Client: Here are the two chains. The target is glutamyl-tRNA amidotransferase from the Terrabacteria group, possibly only one domain of it.
Target sequence: MKERLQKDLISAMKEHNRKKADTIKSVKAAIQMEEINSKKELSEEEMLSIVTKQVKLRKDAVKDFEKAGRQDLIDSYNEEIDILNEYLPKPLTMEEINSIIDEAFNVVNPKAQSDMGKIMKEISPKLKNRADMGEVNKIIKEKLSQI
Starting binder sequence: SRRRREREALARIRSLAEMAQTALERLRQGLEARDAEGVLREQIKVTGILPIAASLMRESGVADDPLVTRFNSLADQYEEVVQELRERAERQ

Predicted complex (target, then binder):
Amino acid sequence: MKERLQKDLISAMKEHNRKKADTIKSVKAAIQMEEINSKKELSEEEMLSIVTKQVKLRKDAVKDFEKAGRQDLIDSYNEEIDILNEYLPKPLTMEEINSIIDEAFNVVNPKAQSDMGKIMKEISPKLKNRADMGEVNKIIKEKLSQI
Amino acid sequence: SRRRREREALARIRSLAEMAQTALERLRQGLEARDAEGVLREQIKVTGILPIAASLMRESGVADDPLVTRFNSLADQYEEVVQELRERAERQ
């Protein structure tokens, strides 16, 4: 991933694509900061988790700008999100997410909200870096309430 | 007209500066409170706002307006926060 980020940064600078260059610099800075904090080089999976968090933080900022009616900022952050998504595995469709959740419910056979952890343990490997876990949690909580 | 376009650019820059200042204030509060999640949340806002405002200033040519000085001060303040974040990480 680091090599790809560096190549894409150089390409974005040559193309005068400031938005893409700045977005890539943000990811590289976040990876560097985590390597300093953890005192080790990050694995590919750990770097994917950094990029996933970068997307989530921007989605949360978009929600705040929606409340403030700042469409220019919304459009800008959505462009950054699109750039970052190029470094992530293809996101699961809602149909795929619901299928994985339904399979987990069949396996775990939950009886109460207290079984949320068992459901999450079953689905987590299948959804890692491919789904919004906040939205997944909402779906699971709603399904558990219907039991 | 040029004067209308200049006023529109300044209004946009003023709005962005106000948002960046608020985010920077919250970022500093999170730093003092050792709220790592809050710091990241506000940092993402500042880093998204500053380049848009800088692009507007370049495109509009409003180099002599007090808003440009205010904005550059906010950018400098943000760089100071970045340095503090790095120093804290190195001290861990």
């Amino acid at each position: 991933m680091k090599e790809r980020l560096q190549k894409d940064l150089i390409s974005a600078m040559k193309e005068h694509n400031r938005k893409k260059a700045d977005t890539i610099k943000s990811v590289k800075a976040a990876i560097q900061m985590e390597e300093i904090n953890s005192k080790k080089e990050l694995s590919e999976e750990e770097m994917l988790s950094i990029v996933t968090k970068q997307v989530k933080l921007r989605k949360d900022a978009v929600k705040d700008f929606e409340k403030a009616g700042r469409q220019d900022l919304i459009d800008s952050y959505n462009e950054e999100i699109d750039i970052l998504n190029e470094y992530l595995p293809k996101p699961l469709t809602m149909e795929e997410i619901n299928s994985i959740i339904d399979e987990a419910f069949n396996v775990v056979n939950p009886k109460a909200q207290s079984d949320m952890g068992k459901i999450m343990k079953e689905i987590s490997p299948k959804l890692k870096n491919r789904a919004d876990m906040g939205e997944v949690n909402k779906i699971i909580k709603e399904k558990l309430s219907q039991i | 007209s040029r004067r209308r376009r200049e006023r529109e650019a300044l209004a946009r820059i003023r709005s962005l500066a106000e948002m960046a200042q608020t985010a920077l204030e919250r970022l500093r509060q999170g730093l003092e409170a050792r709220d790592a999640e809050g710091v990241l949340r506000e940092q993402i806002k500042v880093t998204g706002i500053l380049p848009i405002a800088a692009s507007l200033m370049r495109e509009s040519g409003v180099a002599d307006d007090p808003l440009v000085t205010r904005f550059n001060s906010l950018a400098d303040q943000y760089e100071e926060v970045v340095q503090e974040l790095r120093e804290r990480a190195e001290r861990q």
Where does the binder sit, and what holds it there?

Consultant: The binder is a 92-residue minibinder with three helices. It lies across target helices lined with charged residues (Arg18, Lys19, Asp22, Lys53, Asp64, Asp72) and greasier ones (Met33, Ile36, Leu57, Phe65, Leu73, Tyr77). In the starting model, binder Arg12, Glu37 and Lys45 form salt bridges with target Asp72, Lys53 and Asp64. Binder Leu16, Met19, Leu40 and Ile44 supply greasy packing. Binder Arg58 sits close to target Arg18, a like charge. All of this is computed: structures are models, and every change in binding is a prediction, not a measurement.

Client: Trial 1 is Arg12His, Ala36Arg and Pro51Thr. Up, down or flat for binding?

Consultant: Up, by prediction, so all three edits carry forward into the new parent. On helix 1, Arg12's salt bridge with target Asp72 gives way to hydrogen bonds from His12 to Arg70 and Asp72. On helix 2, Ala36 touches nothing, while Arg36 forms a salt bridge with target Glu34. Pro51 only grazes Asp22, and Thr51 has no steady contact. The added charge pair at 36 may help, but the edits are not separated.

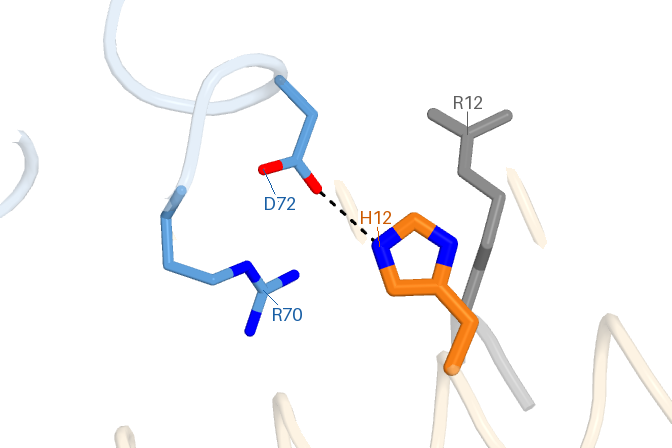
Arg12His, with the old side chain in gray, the new one in orange and target Arg70 and Asp72 in blue. The close-ups each come from a single predicted structure, whose polar contacts are dashed; some don't hold up in repeat predictions, and the text doesn't count them.

Client: Trial 2 is Glu37Asp with Gln92Glu. My colleague thinks it binds more poorly than the parent. Is that true?

Consultant: Yes, your colleague is right as far as the prediction goes; the parent stays. Asp37, on helix 2, keeps the salt bridge with target Lys53. At the binder's tail, Gln92's backbone hydrogen bond to Lys39 is lost, and Glu92 makes only slight contact there. That loss is the visible suspect, though the shorter acid at 37 could also contribute.

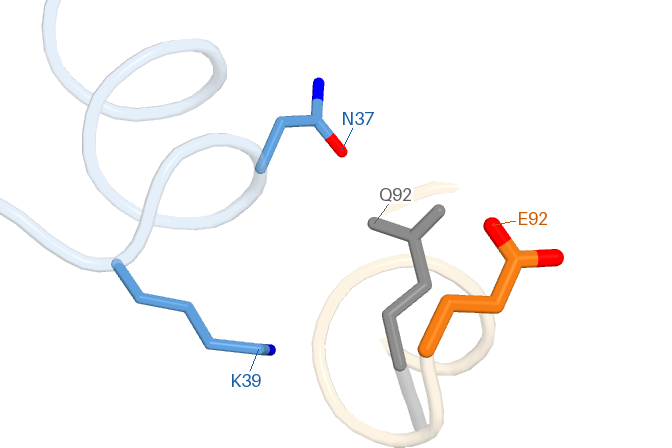
Gln92Glu beside target Asn37 and Lys39.

Client: Trial 3 is Arg86Val and Gln92Leu. Can I order it without worrying about losing binding?

Consultant: No, binding is predicted to drop by a large margin, and the parent is kept. The model finds no placement it trusts, so there are no new contacts to read. In the parent, Arg86 on helix 3 packs against target Ile36, and Gln92's backbone bonds to Lys39. Valine is much smaller than arginine and probably covers less of Ile36; Gln92Leu may matter too.

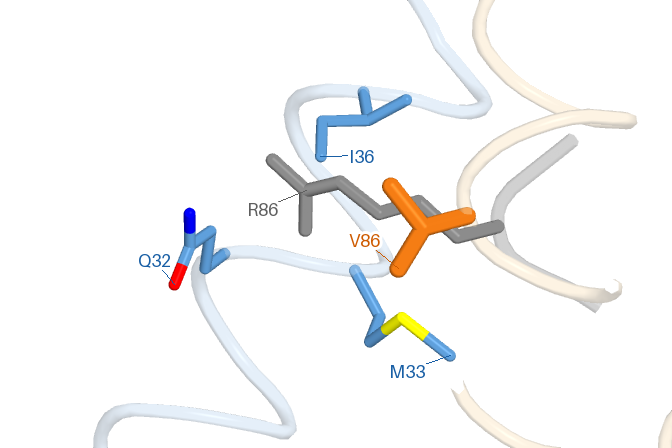
Arg86Val near target Gln32, Met33 and Ile36.

Client: Trial 4 is Leu16Val and Arg41Thr. Does it improve binding to the target?

Consultant: No, it is predicted to make binding far worse, so neither edit is kept. Leu16, on helix 1, packs against target Leu73; Arg41, on helix 2, has only a light brush with Leu57. Again the variant has no reliable pose. Valine's smaller side chain likely fills less space against Leu73, which makes position 16 the likelier culprit, but not a proven one.

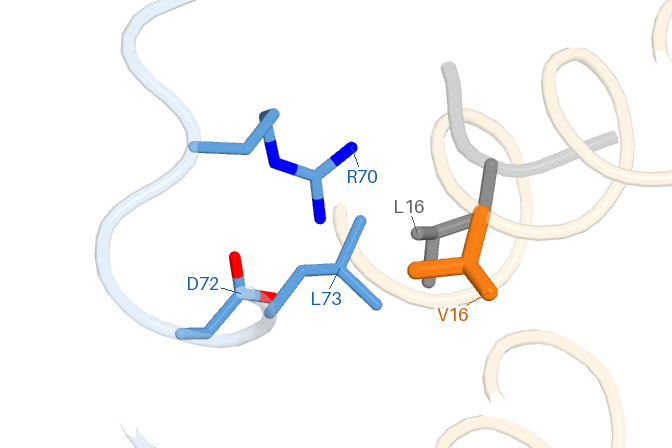
Leu16Val near target Arg70, Asp72 and Leu73.

Client: Trial 5 is Ser15Leu, Lys45Tyr and Arg58Ile. Pick the right word: stronger or weaker?

Consultant: Weaker, and by a lot in the prediction; the parent stands. Ser15 hydrogen-bonds to target Arg70, and Lys45 pairs with Asp64 while packing on Asp64 and Phe65. Tyrosine carries no charge to replace that pairing, a plausible reason for the loss. Arg58Ile removes a like charge near Arg18, yet any relief there does not rescue the set. The model cannot place the variant with confidence.

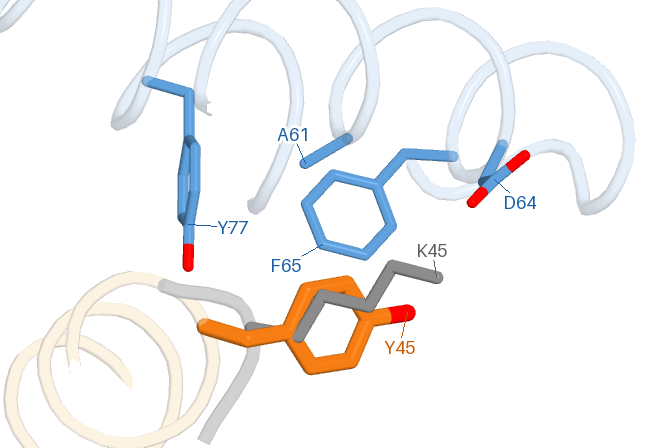
Lys45Tyr near target Ala61, Asp64, Phe65 and Tyr77.

Client: Trial 6 is His12Phe, Glu90Met and Gln92Arg. What does it do to binding?

Consultant: It weakens binding severely, according to the prediction, and nothing carries over. His12 hydrogen-bonds to target Arg70 and Asp72, which phenylalanine's side chain cannot do. Glu90, on helix 3, lightly touches Ile36 and Lys39, and Gln92 holds Lys39 through its backbone. With no dependable pose, the share of each edit is unknown.

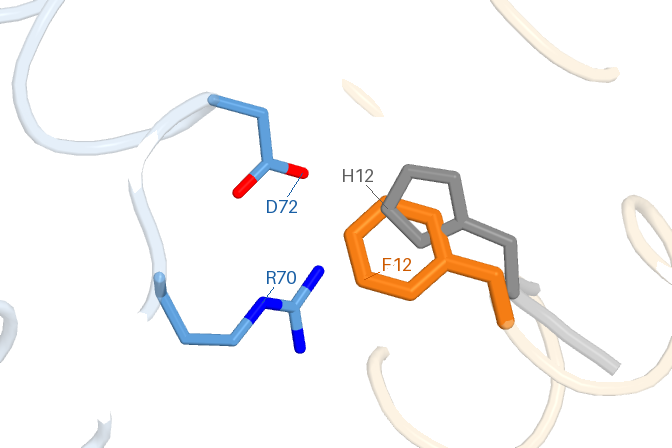
His12Phe, laid onto the earlier design's pose, near target Arg70 and Asp72.

Client: Trial 7 is Leu40Ile, Arg58Gly and Ala89Pro. Up, down or flat?

Consultant: Down, and steeply, in the prediction; the parent is unchanged. Leu40 packs on target Leu57, Arg58 faces Arg18, and Ala89 lies lightly against Met33, Ile36, Asn37 and Lys39. Proline and glycine both tend to disturb helices, and here they enter helices 3 and 2. That may be why no binding pose holds up, though Leu40Ile is not cleared.

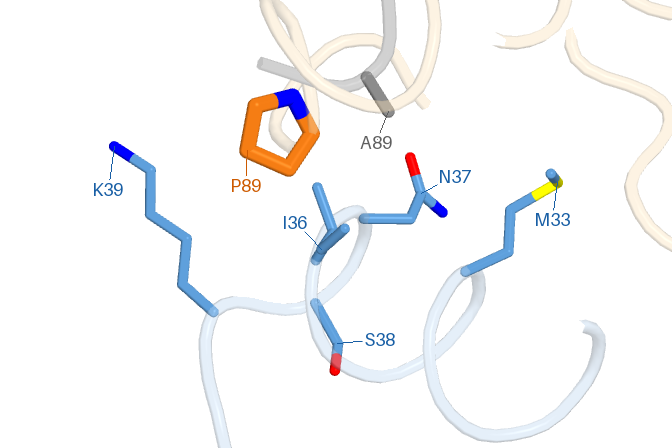
Ala89Pro near target Met33, Ile36, Asn37, Ser38 and Lys39.

Client: Trial 8 is Lys45Ala, Arg86Leu and Ala89Phe. My colleague expects poorer binding than the parent. True?

Consultant: Yes, the prediction agrees, and the drop is large; the parent remains. Alanine at 45 has neither the charge to pair with target Asp64 nor the length to replace lysine's packing. Arg86 and Ala89 both sit by Ile36, where leucine and the much bulkier phenylalanine arrive together. The pose is unreliable, so the blame stays shared.

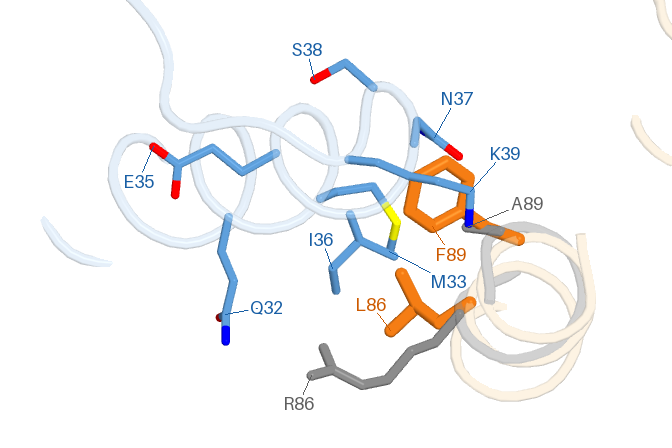
Arg86Leu and Ala89Phe, laid onto the earlier design's pose, near target residues including Met33, Ile36 and Lys39.

Client: Trial 9 is Leu40Tyr, Gly48Leu and Ile52Met. Can I order it without worrying about losing binding?

Consultant: No, a large loss is predicted, and the parent is retained. All three lie on helix 2: Leu40 packs on target Leu57, Gly48 offers a backbone hydrogen bond to Tyr77, and Ile52 packs on Leu73 and Ser76. Glycine has no side chain, so leucine adds bulk right at a close backbone contact. Crowding is a reasonable guess, but the model gives no trusted pose to confirm it.

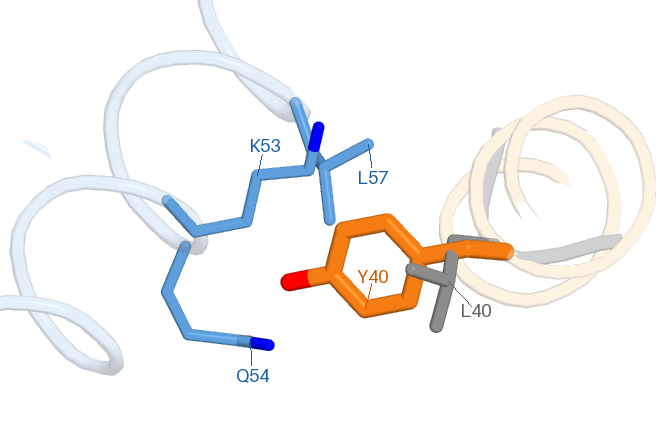
Leu40Tyr, laid onto the earlier design's pose, near target Lys53, Gln54 and Leu57.

Client: Trial 10 is Ile44Tyr and Gly48Ile. Does it improve binding?

Consultant: No, binding is predicted to be much worse, and the parent holds. Ile44 packs on target Leu57, Arg58 and Tyr77, and both 44 and 48 make backbone hydrogen bonds to Tyr77. Each edit puts a larger side chain on this tight stretch, so crowding is again the likely trouble. No confident arrangement emerges.

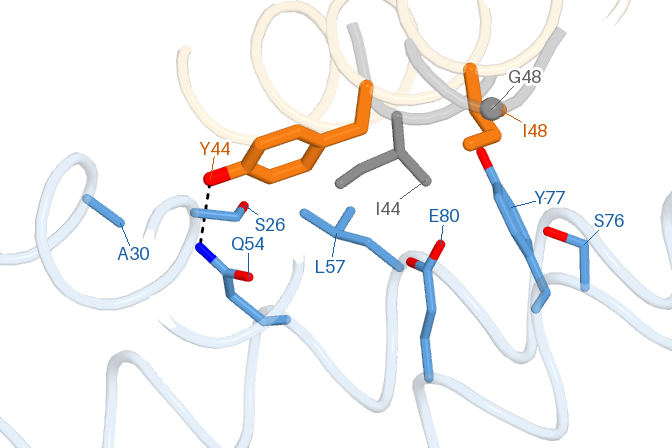
Ile44Tyr and Gly48Ile near target residues including Leu57, Ser76 and Tyr77.

Client: Trial 11 is Met19Asp, Arg41Ile and Lys45Glu. Stronger or weaker?

Consultant: Weaker, with a large predicted drop; the parent stays in place. Met19, on helix 1, packs on target Phe65, Arg70 and Leu73, and Lys45 pairs with Asp64. Glutamate at 45 would set a negative charge against that negative Asp64, while aspartate at 19 gives up greasy packing. Either could explain why the model fails to dock the variant securely.

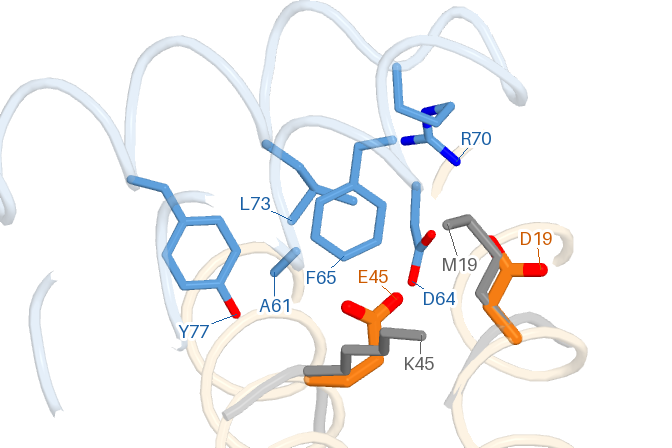
Met19Asp and Lys45Glu, laid onto the earlier design's pose, near target residues including Asp64, Phe65 and Leu73.

Client: Trial 12 is Ile44Val and Lys45Arg. What does it do to binding?

Consultant: It strengthens binding, by prediction, and both edits join the parent. Val44 keeps every contact of Ile44: packing on target Leu57, Arg58 and Tyr77, plus the backbone bond to Tyr77. Arg45 keeps the salt bridge with Asp64, packs on Ala61 instead of Phe65, and gains a backbone bond to Tyr77. Keeping the positive charge at 45 probably matters, but the gain belongs to the pair.

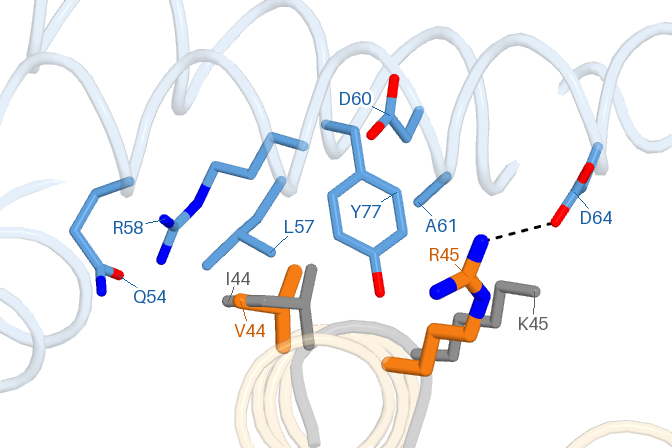
Ile44Val and Lys45Arg near target residues including Leu57, Ala61, Asp64 and Tyr77.

Client: Trial 13 is Leu16Met and Gln92Asn. Up, down or flat?

Consultant: Down, far down in the prediction, so the parent is not replaced. Met16 loses the packing on target Leu73 and merely skims Arg70 and Asp72. Asn92 keeps the backbone bond to Lys39 but loses a hydrogen bond to Asn37. The lost greasy contact at 16 may weigh most, yet these changes look modest for so large a drop.

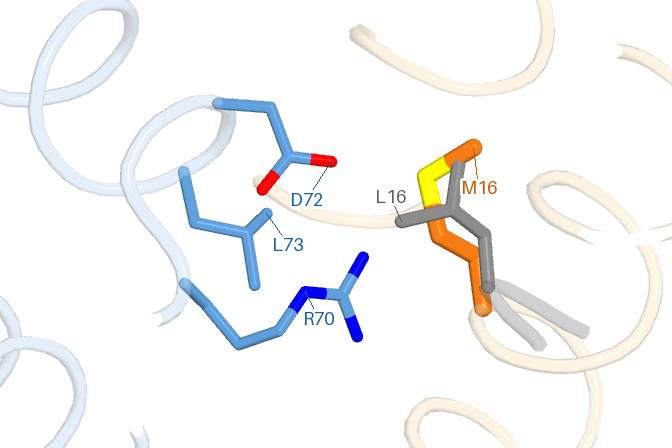
Leu16Met near target Arg70, Asp72 and Leu73.

Client: Trial 14 is Ser15Met, Glu37Tyr and Arg45Glu. My colleague thinks it binds more poorly than the parent. Is that so?

Consultant: Yes, much more poorly by prediction, and the parent survives. The binder settles in a different pose. Tyr37 gains packing on target Leu57, Ala61, Phe65 and Tyr77 and a hydrogen bond to Leu57's backbone, and Met15 packs on Gln32. But the salt bridges with Lys53 and Asp64 are gone, and Glu45 only grazes Ala29 and Met33. Losing both charge pairs may outweigh the new packing.

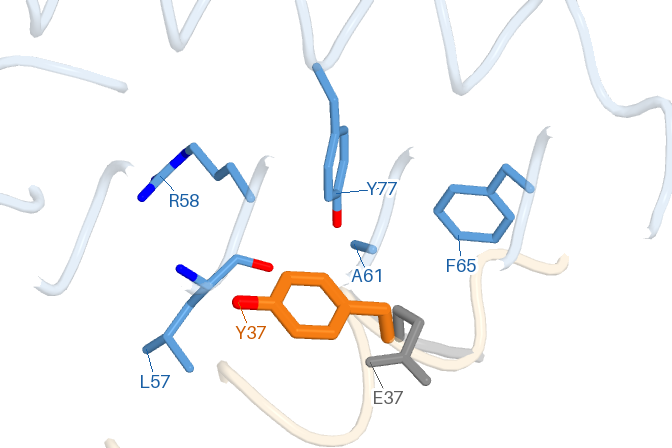
Glu37Tyr, with the old binder laid onto the new pose, near target Leu57, Arg58, Ala61, Phe65 and Tyr77.

Client: Trial 15 is Glu37Asp and Arg45Met. Can I order it without worrying about losing binding?

Consultant: No, binding is expected to drop, though less drastically, and the parent stays. Asp37 keeps its salt bridge with target Lys53. Met45 keeps the backbone bond to Tyr77 and packs on Phe65, but an uncharged side chain cannot hold the salt bridge with Asp64, the likeliest cause. Leu40 also loses its packing on Leu57.

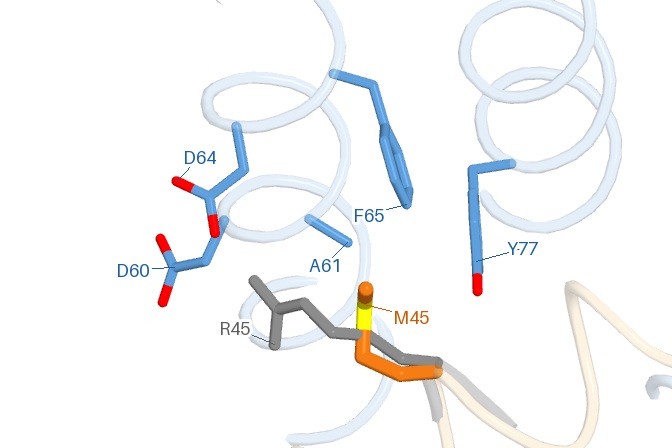
Arg45Met near target Asp60, Ala61, Asp64, Phe65 and Tyr77.

Client: Trial 16 is Leu40Glu, Leu85Ile and Arg86Phe. Does it improve binding?

Consultant: No, it is predicted to be roughly neutral, and the parent is kept. Glu40 gives up packing on target Leu57 and takes over the salt bridge with Lys53, which Glu37 loses. On helix 3, Ile85 packs on Met33, and Phe86 spreads over Ala29, Gln32, Met33 and Ile36. Greasy gains on one side may offset the loss on the other.

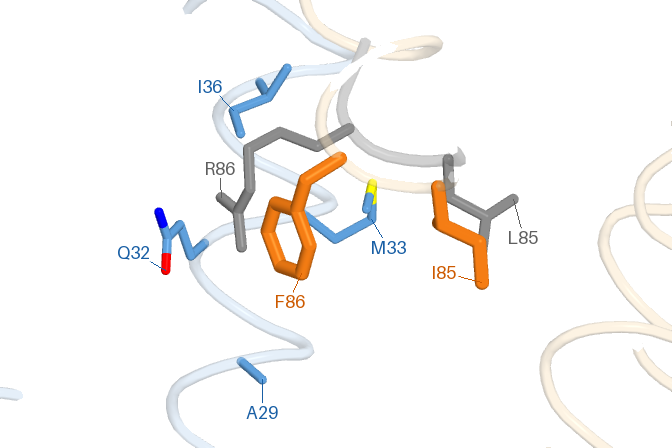
Leu85Ile and Arg86Phe near target Ala29, Gln32, Met33 and Ile36.

Client: Trial 17 is Arg36Pro, Glu37Leu and Arg41Val. Stronger or weaker?

Consultant: Weaker, by a wide predicted margin; the parent is untouched. Arg36 and Glu37 hold salt bridges with target Glu34 and Lys53, and neither proline nor leucine has a charge to keep them. Arg41 contributes little contact. No trustworthy pose results, so the edits cannot be told apart.

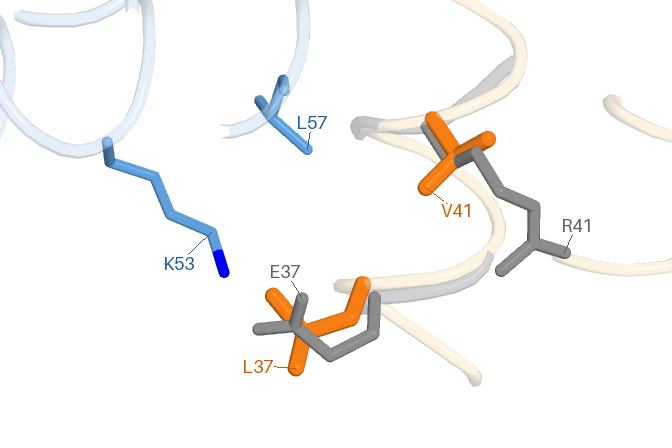
Glu37Leu and Arg41Val, laid onto the earlier design's pose, near target Lys53 and Leu57.

Client: Trial 18 is Ile52His, Ser55Asp and Arg58Asp. What does it do to binding?

Consultant: It strengthens binding, in the prediction, and all three edits enter the parent. His52 hydrogen-bonds to target Asp72 and packs on Asp72, Leu73 and Ser76. Asp55, replacing a serine without steady contacts, forms salt bridges with Arg18 and Lys19. Asp58 turns a like-charge clash with Arg18 into a salt bridge. Thr51, unchanged here, now packs on Arg18 and Asp22 and hydrogen-bonds to Asp22, while Val44 loses packing on Tyr77. Negative charge facing a positive patch is the likely theme.

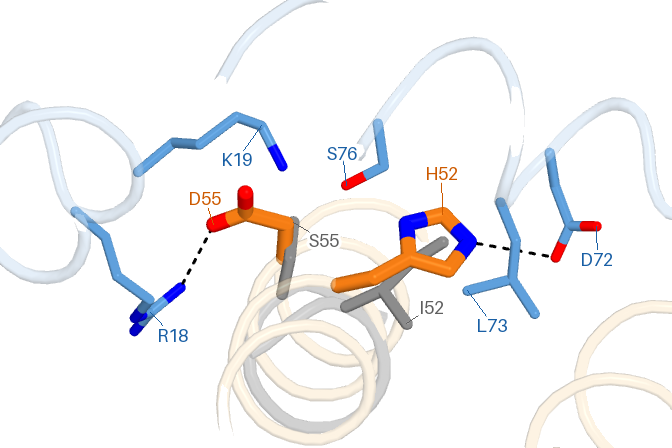
Ile52His and Ser55Asp near target Arg18, Lys19, Asp72, Leu73 and Ser76.

Client: Trial 19 is His12Gln and Thr47Ser. Up, down or flat?

Consultant: Flat, by prediction, so the parent stays. His12 now only grazes target Arg70, and Gln12 touches nothing steadily. Ser47 keeps the same faint contact with Ser26 as Thr47. Glu90 gains packing on Ile36. With so little contact at either site, little change is unsurprising.

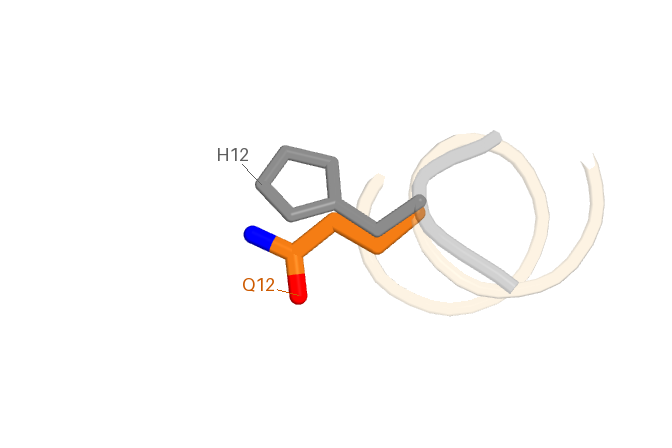
His12Gln, with no target residue close enough to be drawn.

Client: Which design ends up best, and what does this target want from a binder?

Consultant: The best is the parent from trial 18, carrying the edits of trials 1, 12 and 18, and predicted to bind far better than the start.
Final binder sequence: SRRRREREALAHIRSLAEMAQTALERLRQGLEARDREGVLREQVRVTGILTHAADLMDESGVADDPLVTRFNSLADQYEEVVQELRERAERQ

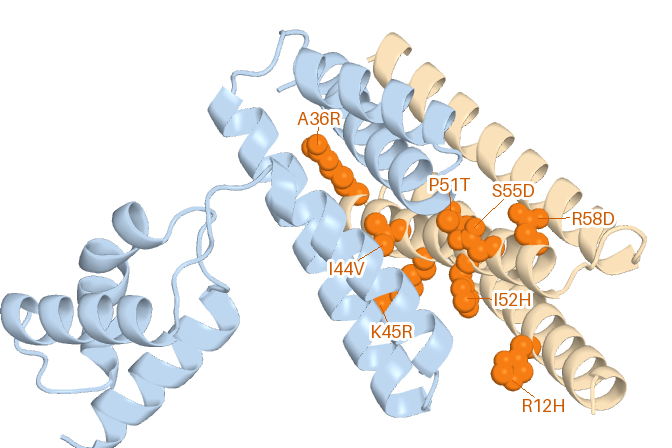
The whole final complex, target in pale blue and binder in pale orange, with side chains that differ from the start as orange spheres.

Client: And the lessons by position?

Consultant: The predictions favor matching charge along helix 2. Acids at 55 and 58 suit target Arg18 and Lys19, Glu37 suits Lys53, and Arg36 suits Glu34. Position 45 wants a long positive side chain for Asp64: arginine arrives with a gain, while tyrosine, alanine, glutamate and methionine all appear in losing trials. His52 suits Asp72 and its neighbors.

Greasy contacts matter too. Keep Leu16 against Leu73, since valine and methionine both come with large losses, and keep Met19 by Phe65 and Leu73. Val44 fits near Leu57; avoid tyrosine there, and bulk at Gly48. Leu40 is less clear, because glutamate is tolerated in one combination. So is phenylalanine at 86, near Ile36.

Keep Gln92, as every replacement sits in a losing trial, and avoid proline within the helices. Position 12 seems more forgiving in the final pose. Most edits come in groups, so these are preferences to test, not rules.